# Reading a minibinder's interface with HxsD

The starting design is a helical minibinder of 82 residues that lays its first two helices against the His-Xaa-Ser system protein HxsD from Paraburkholderia. All structures here are computed, as is every verdict on whether binding strengthens, weakens or holds; nothing is measured.

Target sequence: MDKEFRIRLLLALQASLLGYVSANIRAVSCGVAGENITVQVVFDGPIAEEDKAAMEEVGSELASHFARELVEMQCIRTDVPQPLRNSTLELLVYQRRE

Starting design: MSRRARKLFQQIVFALFPYVPVLFGEDGSERARRRWLIDRFKGIESYSEEEIERLVEETMDELGVSEEEKEKIRRRIREVMQ

Backbone model:
């Protein structure tokens, strides 16, 4: 992955997450394959409809930073004490203190 | 939202964002300009192509986009709609 693209992606995701990281979110990570950006948001406990709607808002804002790449937000439930290592993508941008 | 609708939404917002003026002068933030545009185009997955094209034209008029730049934006959006 090009370093300039990675920096742009991480900064854009960080900005798009402002105001949207609720207490039940354990981690946010992303990865790129071709022209697809995938963001995984890991929740502790049930994922409510408002959680999904909030992540769609984040995804819409993130997508607005890119000309060709499509953004998909994936909401994943992995409750404590289950480890995060199988629930995160390559680029980790947020991890809740447990 | 379908993959096609996501692609179209993304292209519309990306193409129009440079023309959004600083509408919230208190912080002048790039984020507020982005959100204004995003909120305007929410729900396009429910719109016909004609409705989408009309909303894009109305938005370009509101933003004061020159006719030369409008044609560049129209071309980009049509390529996605094909």
């Amino acid at each position: 992955m090009d370093k300039e693209f990675r920096i742009r992606l991480l900064l854009a995701l960080q900005a798009s997450l402002l105001g949207y990281v609720s207490a039940n979110i354990r981690a946010v990570s992303c990865g790129v394959a071709g022209e697809n950006i995938t963001v995984q948001v890991v929740f502790d406990g049930p994922i409510a409809e408002e959680d999904k709607a909030a992540m769609e808002e984040v995804g819409s804002e993130l997508a607005s930073h890119f000309a060709r790449e499509l953004v998909e937000m994936q909401c994943i439930r992995t409750d404590v004490p289950q480890p995060l290592r199988n629930s995160t993508l390559e680029l980790l941008v947020y991890q809740r203190r447990e | 939202m379908s993959r096609r609708a996501r692609k179209l939404f993304q292209q519309i917002v990306f193409a129009l964002f440079p023309y959004v003026p600083v509408l919230f002068g208190e912080d002048g933030s790039e984020r507020a300009r982005r959100r204004w545009l995003i909120d305007r185009f929410k729900g396009i997955e429910s719109y016909s192509e004609e409705e989408i094209e009309r909303l894009v034209e109305e938005t370009m008029d509101e933003l004061g986009v020159s006719e030369e730049e409008k044609e560049k934006i129209r071309r980009r959006i049509r390529e996605v709609m094909q």

Binder helix 1 follows a target helix into a loop. Its Q10 hydrogen-bonds to the loop's backbone, and F14 rests on target H65, F66 and A67. From helix 2, R31 reaches the backbone of target A15, S16 and L18, while R34 meets target S64 and H65. The binder's R31, R35 and K42 form salt bridges with an acidic patch, target E57 and E61.

Below, target residues are marked as such, and all others are the binder's.

## 1. Q10->M, F14->H, R34->N

Q10 bonds to the backbone of target F66 and E69, F14 covers target H65 to A67, and R34 bonds to target S64 and H65. What happens when all three change?

The result is a large predicted loss, with no reliable placement of the binder. Methionine lacks glutamine's amide and asparagine lacks arginine's reach, but no edit can be blamed individually.

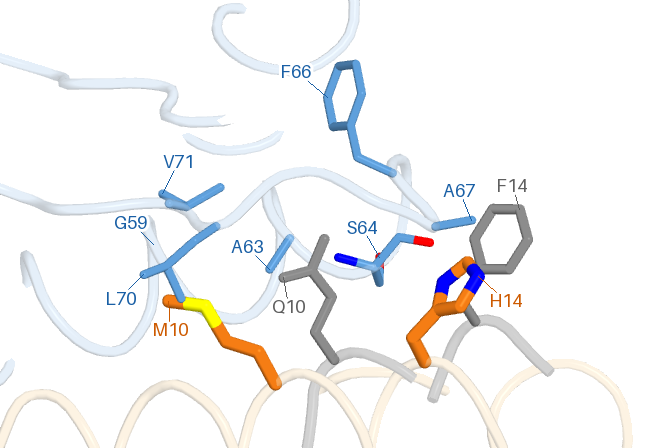
Q10->M and F14->H near target A63, F66, A67 and L70, with old side chains gray, new ones orange and target residues blue. Only one of the repeated predictions is pictured each time, with dashes for its possible hydrogen bonds; some don't hold up in repeat predictions, and the text doesn't count them.

## 2. F14->Y, A15->N, R54->E

The ring lying on target H65, F66 and A67 acquires a hydroxyl, while binder A15 and R54 have no lasting target contact. Does this mutant behave differently?

It shows a predicted gain and becomes the best design so far. Y14 keeps the same partners, and N15 and E54 stay out of contact. Q10 adds a bond to the backbone of target A63, although R3, I38 and K42 lose contacts. These mixed shifts do not reveal which edit helps.

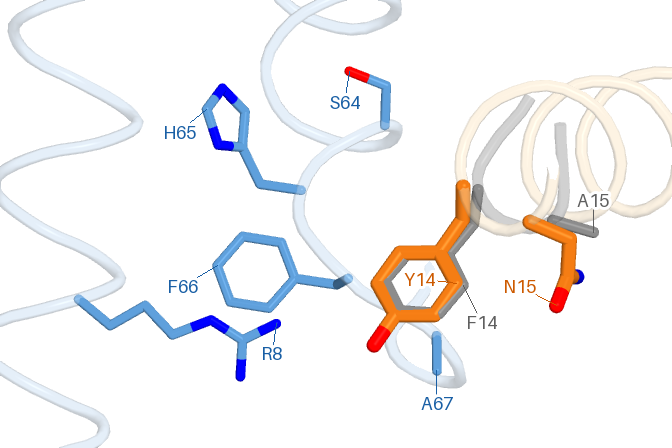
F14->Y and A15->N, with target R8 and S64 to A67.

## 3. R31->M, R34->L, I38->Y

R31 bonds to the target backbone and pairs with target E61, which I38 also touches. R34 holds target S64 and H65. How does an uncharged trio fare here?

A large loss is predicted, and the mutant finds no convincing pose. Stripping hydrogen-bond donors and positive charge from a face that meets an acidic surface is a plausible cause.

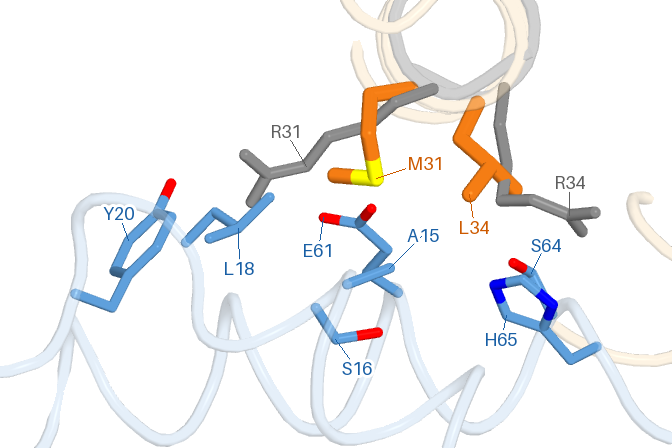
R34->L and R31->M, overlaid on the earlier design's pose, near target L18, E61, S64 and H65.

## 4. K7->R

K7 leans on target L70, in a strand. What does a different positive side chain do?

Predicted binding is essentially unchanged, so the edit is not kept. R7 also leans on target L70, probably because both residues offer a similar hydrocarbon stem.

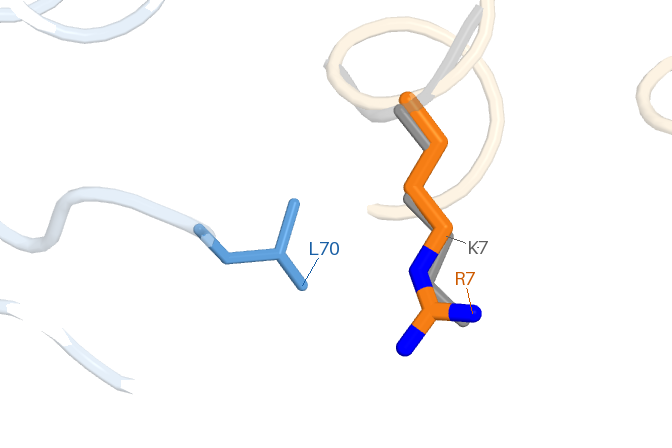
K7->R beside target L70.

## 5. F9->H

F9, in helix 1, sits against the small, polar target S60. How does histidine compare?

This edit brings a predicted gain and is carried forward. H9 only grazes target S60, but I38 now rests on that serine, and R35 bonds to the backbone of target E57. A smaller, more polar ring may let helix 2 settle more closely.

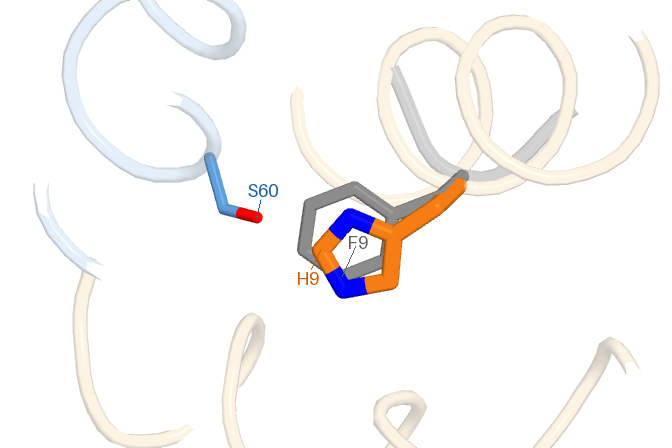
F9->H beside target S60.

## 6. K7->L, Y14->H, R34->P

K7 touches target L70, Y14 covers target H65 to A67, and R34 engages target S64 and H65. What follows from leucine, histidine and proline?

The mutant suffers a large predicted loss. L7 and H14 still touch the target and R33 makes new contacts, but P34 only nestles against target E61 and S64, and R31 loses its backbone bonds. Proline may distort helix 2 as well as removing arginine's donors, though the other edits could contribute.

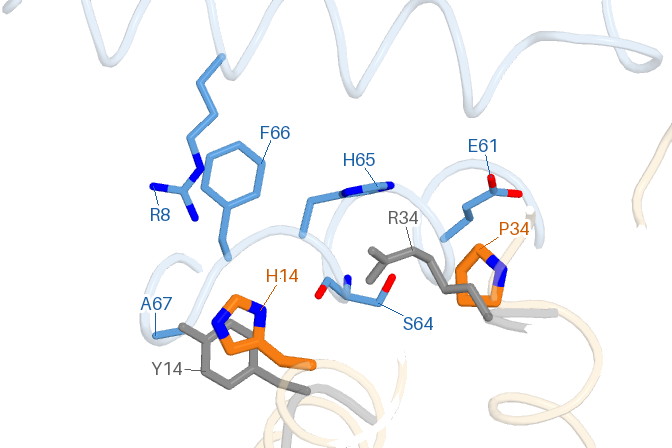
Y14->H and R34->P near target E61 and S64 to A67.

## 7. R6->K, H9->R, R31->Y

R6 pairs with target E56, H9 brushes target S60, and R31 links target E61 with the backbone of target A15, S16 and L18. What is the balance when these are replaced?

It is a large predicted loss. K6 preserves the salt bridge and R9 bonds to target S60, but Y31 merely lies against target E61. The missing R31 network is the likeliest explanation.

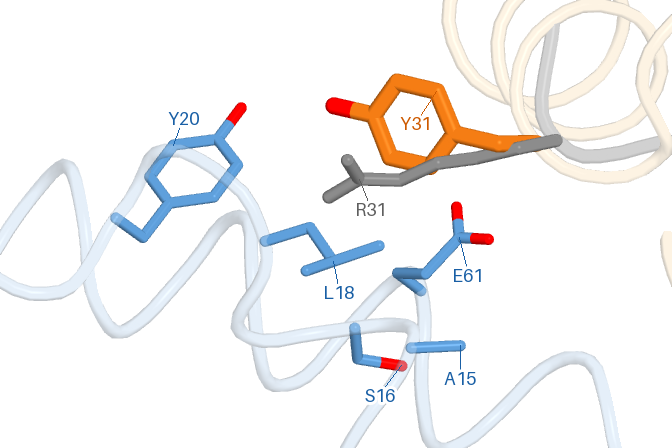
R31->Y with target A15, S16, L18 and E61.

## 8. R34->H

R34 lies on target S64 and H65, bonding to both the side chain and the backbone of the serine. Histidine can also donate hydrogen bonds, so how does it perform?

This edit alone causes a large predicted loss. H34 retains the packing and the side-chain bond but misses the backbone of target S64, and R31 lets go of target A15. Arginine's length and spread of donors appear to matter at the end of this target helix, where backbone carbonyls are typically free to accept bonds.

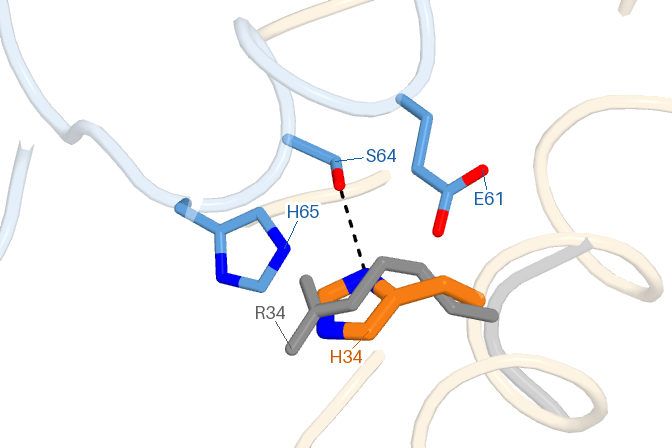
R34->H with target E61, S64 and H65.

## 9. R3->E, Q11->H, R35->Q

R3 rests on target L70, Q11 bonds to the backbone of target A67, and R35 pairs with target E57 and E61. Which way does this mutant go?

It goes to a predicted loss. All three new residues scarcely reach the target, and I38 slips off target S60. Losing the R35 salt bridges probably contributes, though that edit is not isolated.

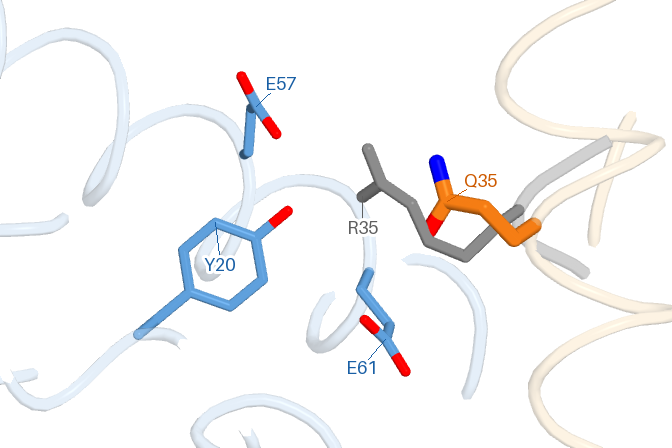
R35->Q near target Y20, E57 and E61.

## 10. K7->R

K7 still touches target L70, but the best design so far now contains H9. Does arginine act differently in this setting?

Predicted binding stays level, and K7 remains. R7 does add bonds to the backbone of target A67 and R68. Their benefit may be offset by the cost of shedding water and immobilizing a flexible side chain.

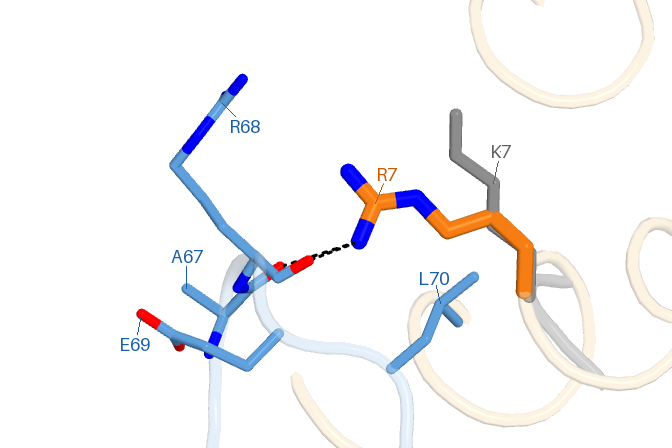
K7->R alongside target A67 to L70.

## 11. Y14->T, R31->D, I38->R

Y14 covers target H65 to A67, R31 pairs with target E61, and I38 touches target S60 and E61. What if the ring goes and the charges along helix 2 are rearranged?

The prediction is a large loss, without a trustworthy pose. Aspartate could be repelled by target E61 and cannot donate R31's bonds to the backbone, while threonine offers less surface than tyrosine.

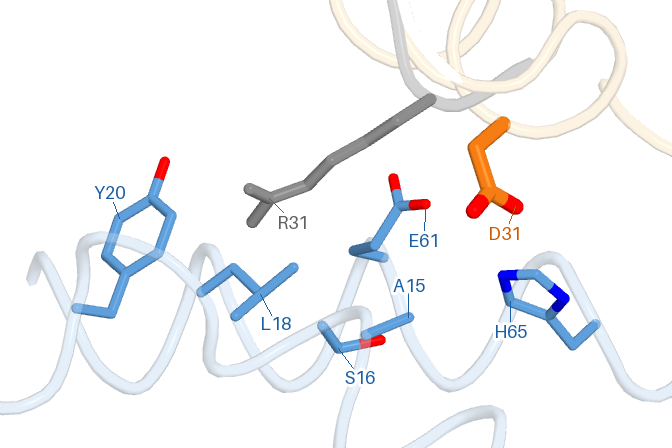
R31->D near target A15, S16, L18 and E61.

## 12. A32->E

A32 sits in helix 2 with no consistent target partner. What does a negative charge next to R31 do?

Neither gain nor loss is predicted, and the edit is set aside. E32 also stays clear of the target, which probably explains the tolerance. Nearby, R35 trades its bond to the backbone of target E57 for contact with target Y20.

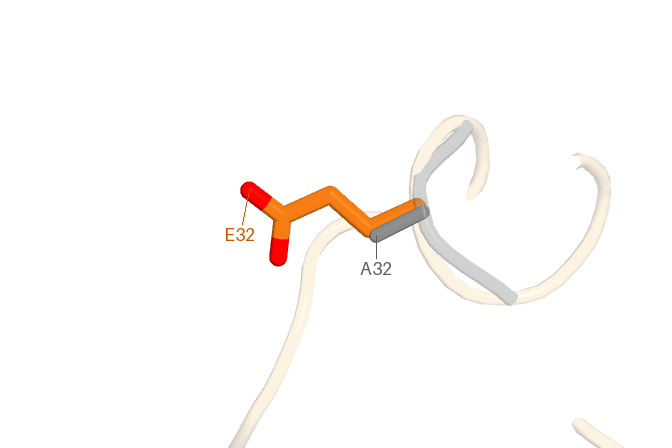
A32->E, with no target residue close enough to draw.

## 13. Q10->E, Y14->D, R34->M

Q10 bonds to the backbone of target A63, F66 and E69, while Y14 and R34 both touch target H65. How are two acids and a methionine received?

They produce a large predicted loss and leave the pose uncertain. Charged glutamate has glutamine's shape but cannot donate to backbone carbonyls. Removing the ring or R34 could matter just as much.

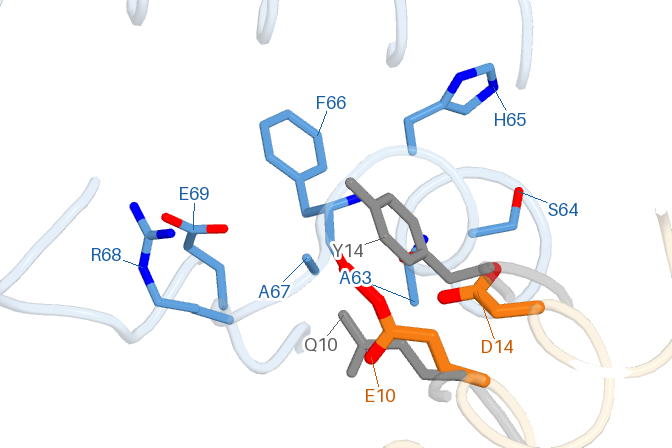
Q10->E and Y14->D near target A63 to E69.

## 14. H9->R, V13->L, R35->G

H9 skims target S60, V13 touches target S64, and R35 bridges target E57 and E61. What comes of enlarging two side chains and removing the third?

A large predicted loss follows. R9 engages target E56 and S60, and L13 spans target S60 and S64, but G35 has no stable contact, and K7, Q10 and R34 each give up some of their original hold. Glycine removes the salt bridges and may loosen helix 2, while the larger residues may shift the fit.

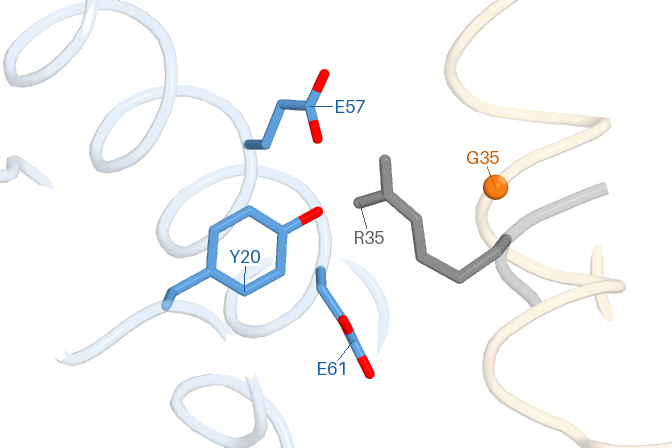
R35->G near target Y20, E57 and E61.

## 15. Q11->L

Q11 bonds to the backbone of target A67 in the loop. How much does a nonpolar replacement matter?

Predicted binding hardly moves, and Q11 stays. L11 makes no lasting contact, R3 leaves target L70, and R35 shifts from target E57 to target Y20. The Q11 bond therefore looks dispensable.

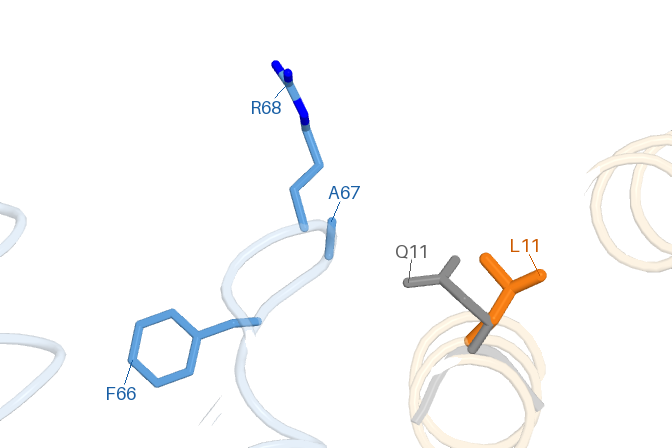
Q11->L beside target F66, A67 and R68.

## 16. Q10->M, Y14->T, R31->E

Q10 and Y14 meet the loop around target F66, and R31 reaches target L18 and E61. What is the effect of editing both regions?

The mutant registers a large predicted loss and cannot be placed with confidence. Lost donors, a missing ring and an acid facing target E61 are all possible causes.

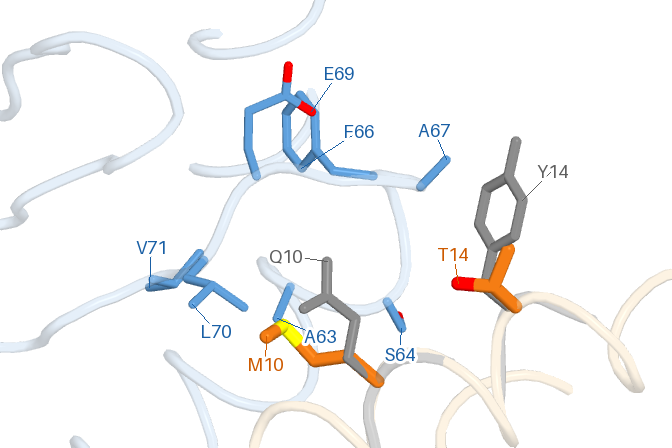
Q10->M and Y14->T, overlaid on the earlier design's pose, near target A63, F66, A67 and E69.

## 17. K7->R, V20->A, P21->A

K7 rests on target L70, while V20 and P21 lie further along helix 1 without regular target contact. What happens when two alanines accompany the arginine?

Together they give a predicted gain, making this the best design so far. R7 keeps target L70 and bonds to the backbone of target R68. R35 swaps its backbone bond at target E57 for a bond to target Y20, and R6 loses its salt bridge.

Since K7->R alone makes no predicted difference, the alanines probably contribute, perhaps by steadying helix 1. Alanine favors a helix more than valine or proline does.

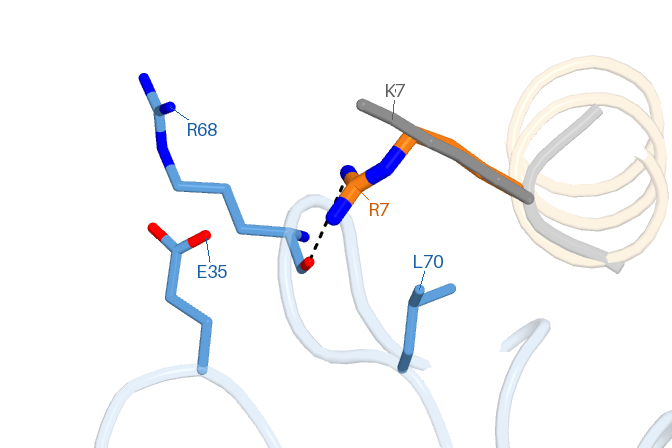
K7->R with target E35, R68 and L70.

## 18. R3->K, R7->I, Y14->W

R3 bonds to target N36, R7 bonds to the backbone of target R68, and both touch target L70. Y14 covers target H65 to A67. How do two shorter side chains and a larger ring compare?

The mutant comes out about even in predicted binding and is not adopted. K3 hardly reaches target L70, I7 still rests on it, and W14 keeps the ring's partners. The bonds from positions 3 and 7 seem optional, though opposing effects could cancel.

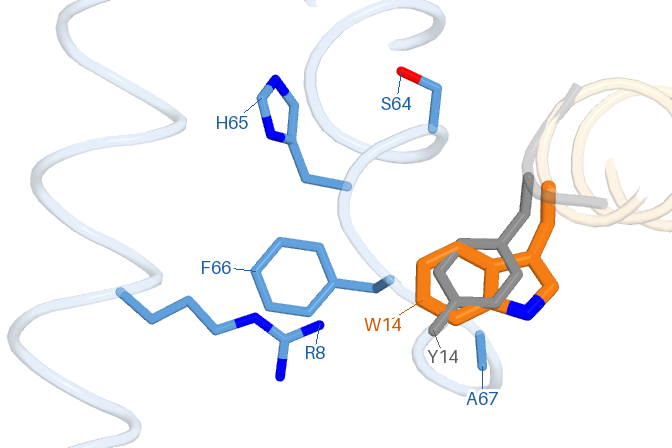
Y14->W near target R8 and S64 to A67.

## What HxsD asks of a binder

The best design overall is mutant 17, a large predicted gain over the start. It carries K7->R, F9->H, F14->Y, A15->N, V20->A, P21->A and R54->E.

Final design: MSRRARRLHQQIVYNLFPYAAVLFGEDGSERARRRWLIDRFKGIESYSEEEIEELVEETMDELGVSEEEKEKIRRRIREVMQ

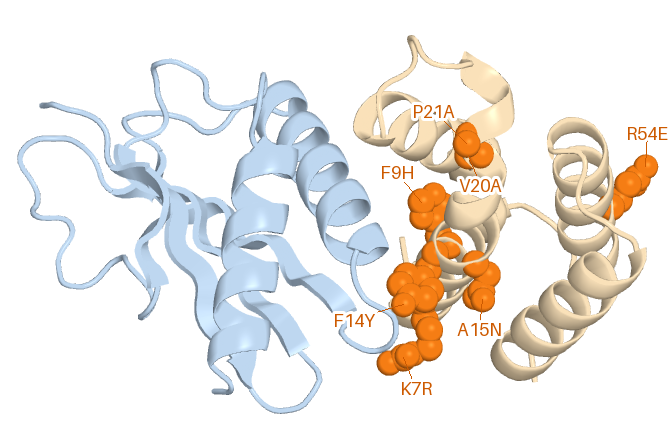
The whole final complex, with the target pale blue, the binder pale orange and side chains that differ from the start as orange spheres.

On helix 2, the predictions favor arginines. The evidence is firmest for R34 at target S64 and H65, where histidine alone brings a large predicted loss. R31 ties target E61 to the backbone of target A15, S16 and L18, and R35 serves target Y20, E57 and E61. Every mutant replacing either shows a predicted loss, though always alongside other edits.

On helix 1, they favor glutamine at position 10, whose amide bonds to the backbone of target A63, F66 and E69, and a large aromatic ring at 14 over target H65 to A67. Both preferences are inferred from combined edits. Histidine is preferred to phenylalanine at 9, beside target S60. Positions 7, 11 and 32 look more forgiving, and helix-friendly residues at 20 and 21 may help without touching the target.

The predictions argue against acids facing target E57 and E61, small side chains at 14, proline or glycine in the contact stretch of helix 2, and giving up the bonds that Q10, R31 and R34 make to the target's backbone in exchange for contacts elsewhere.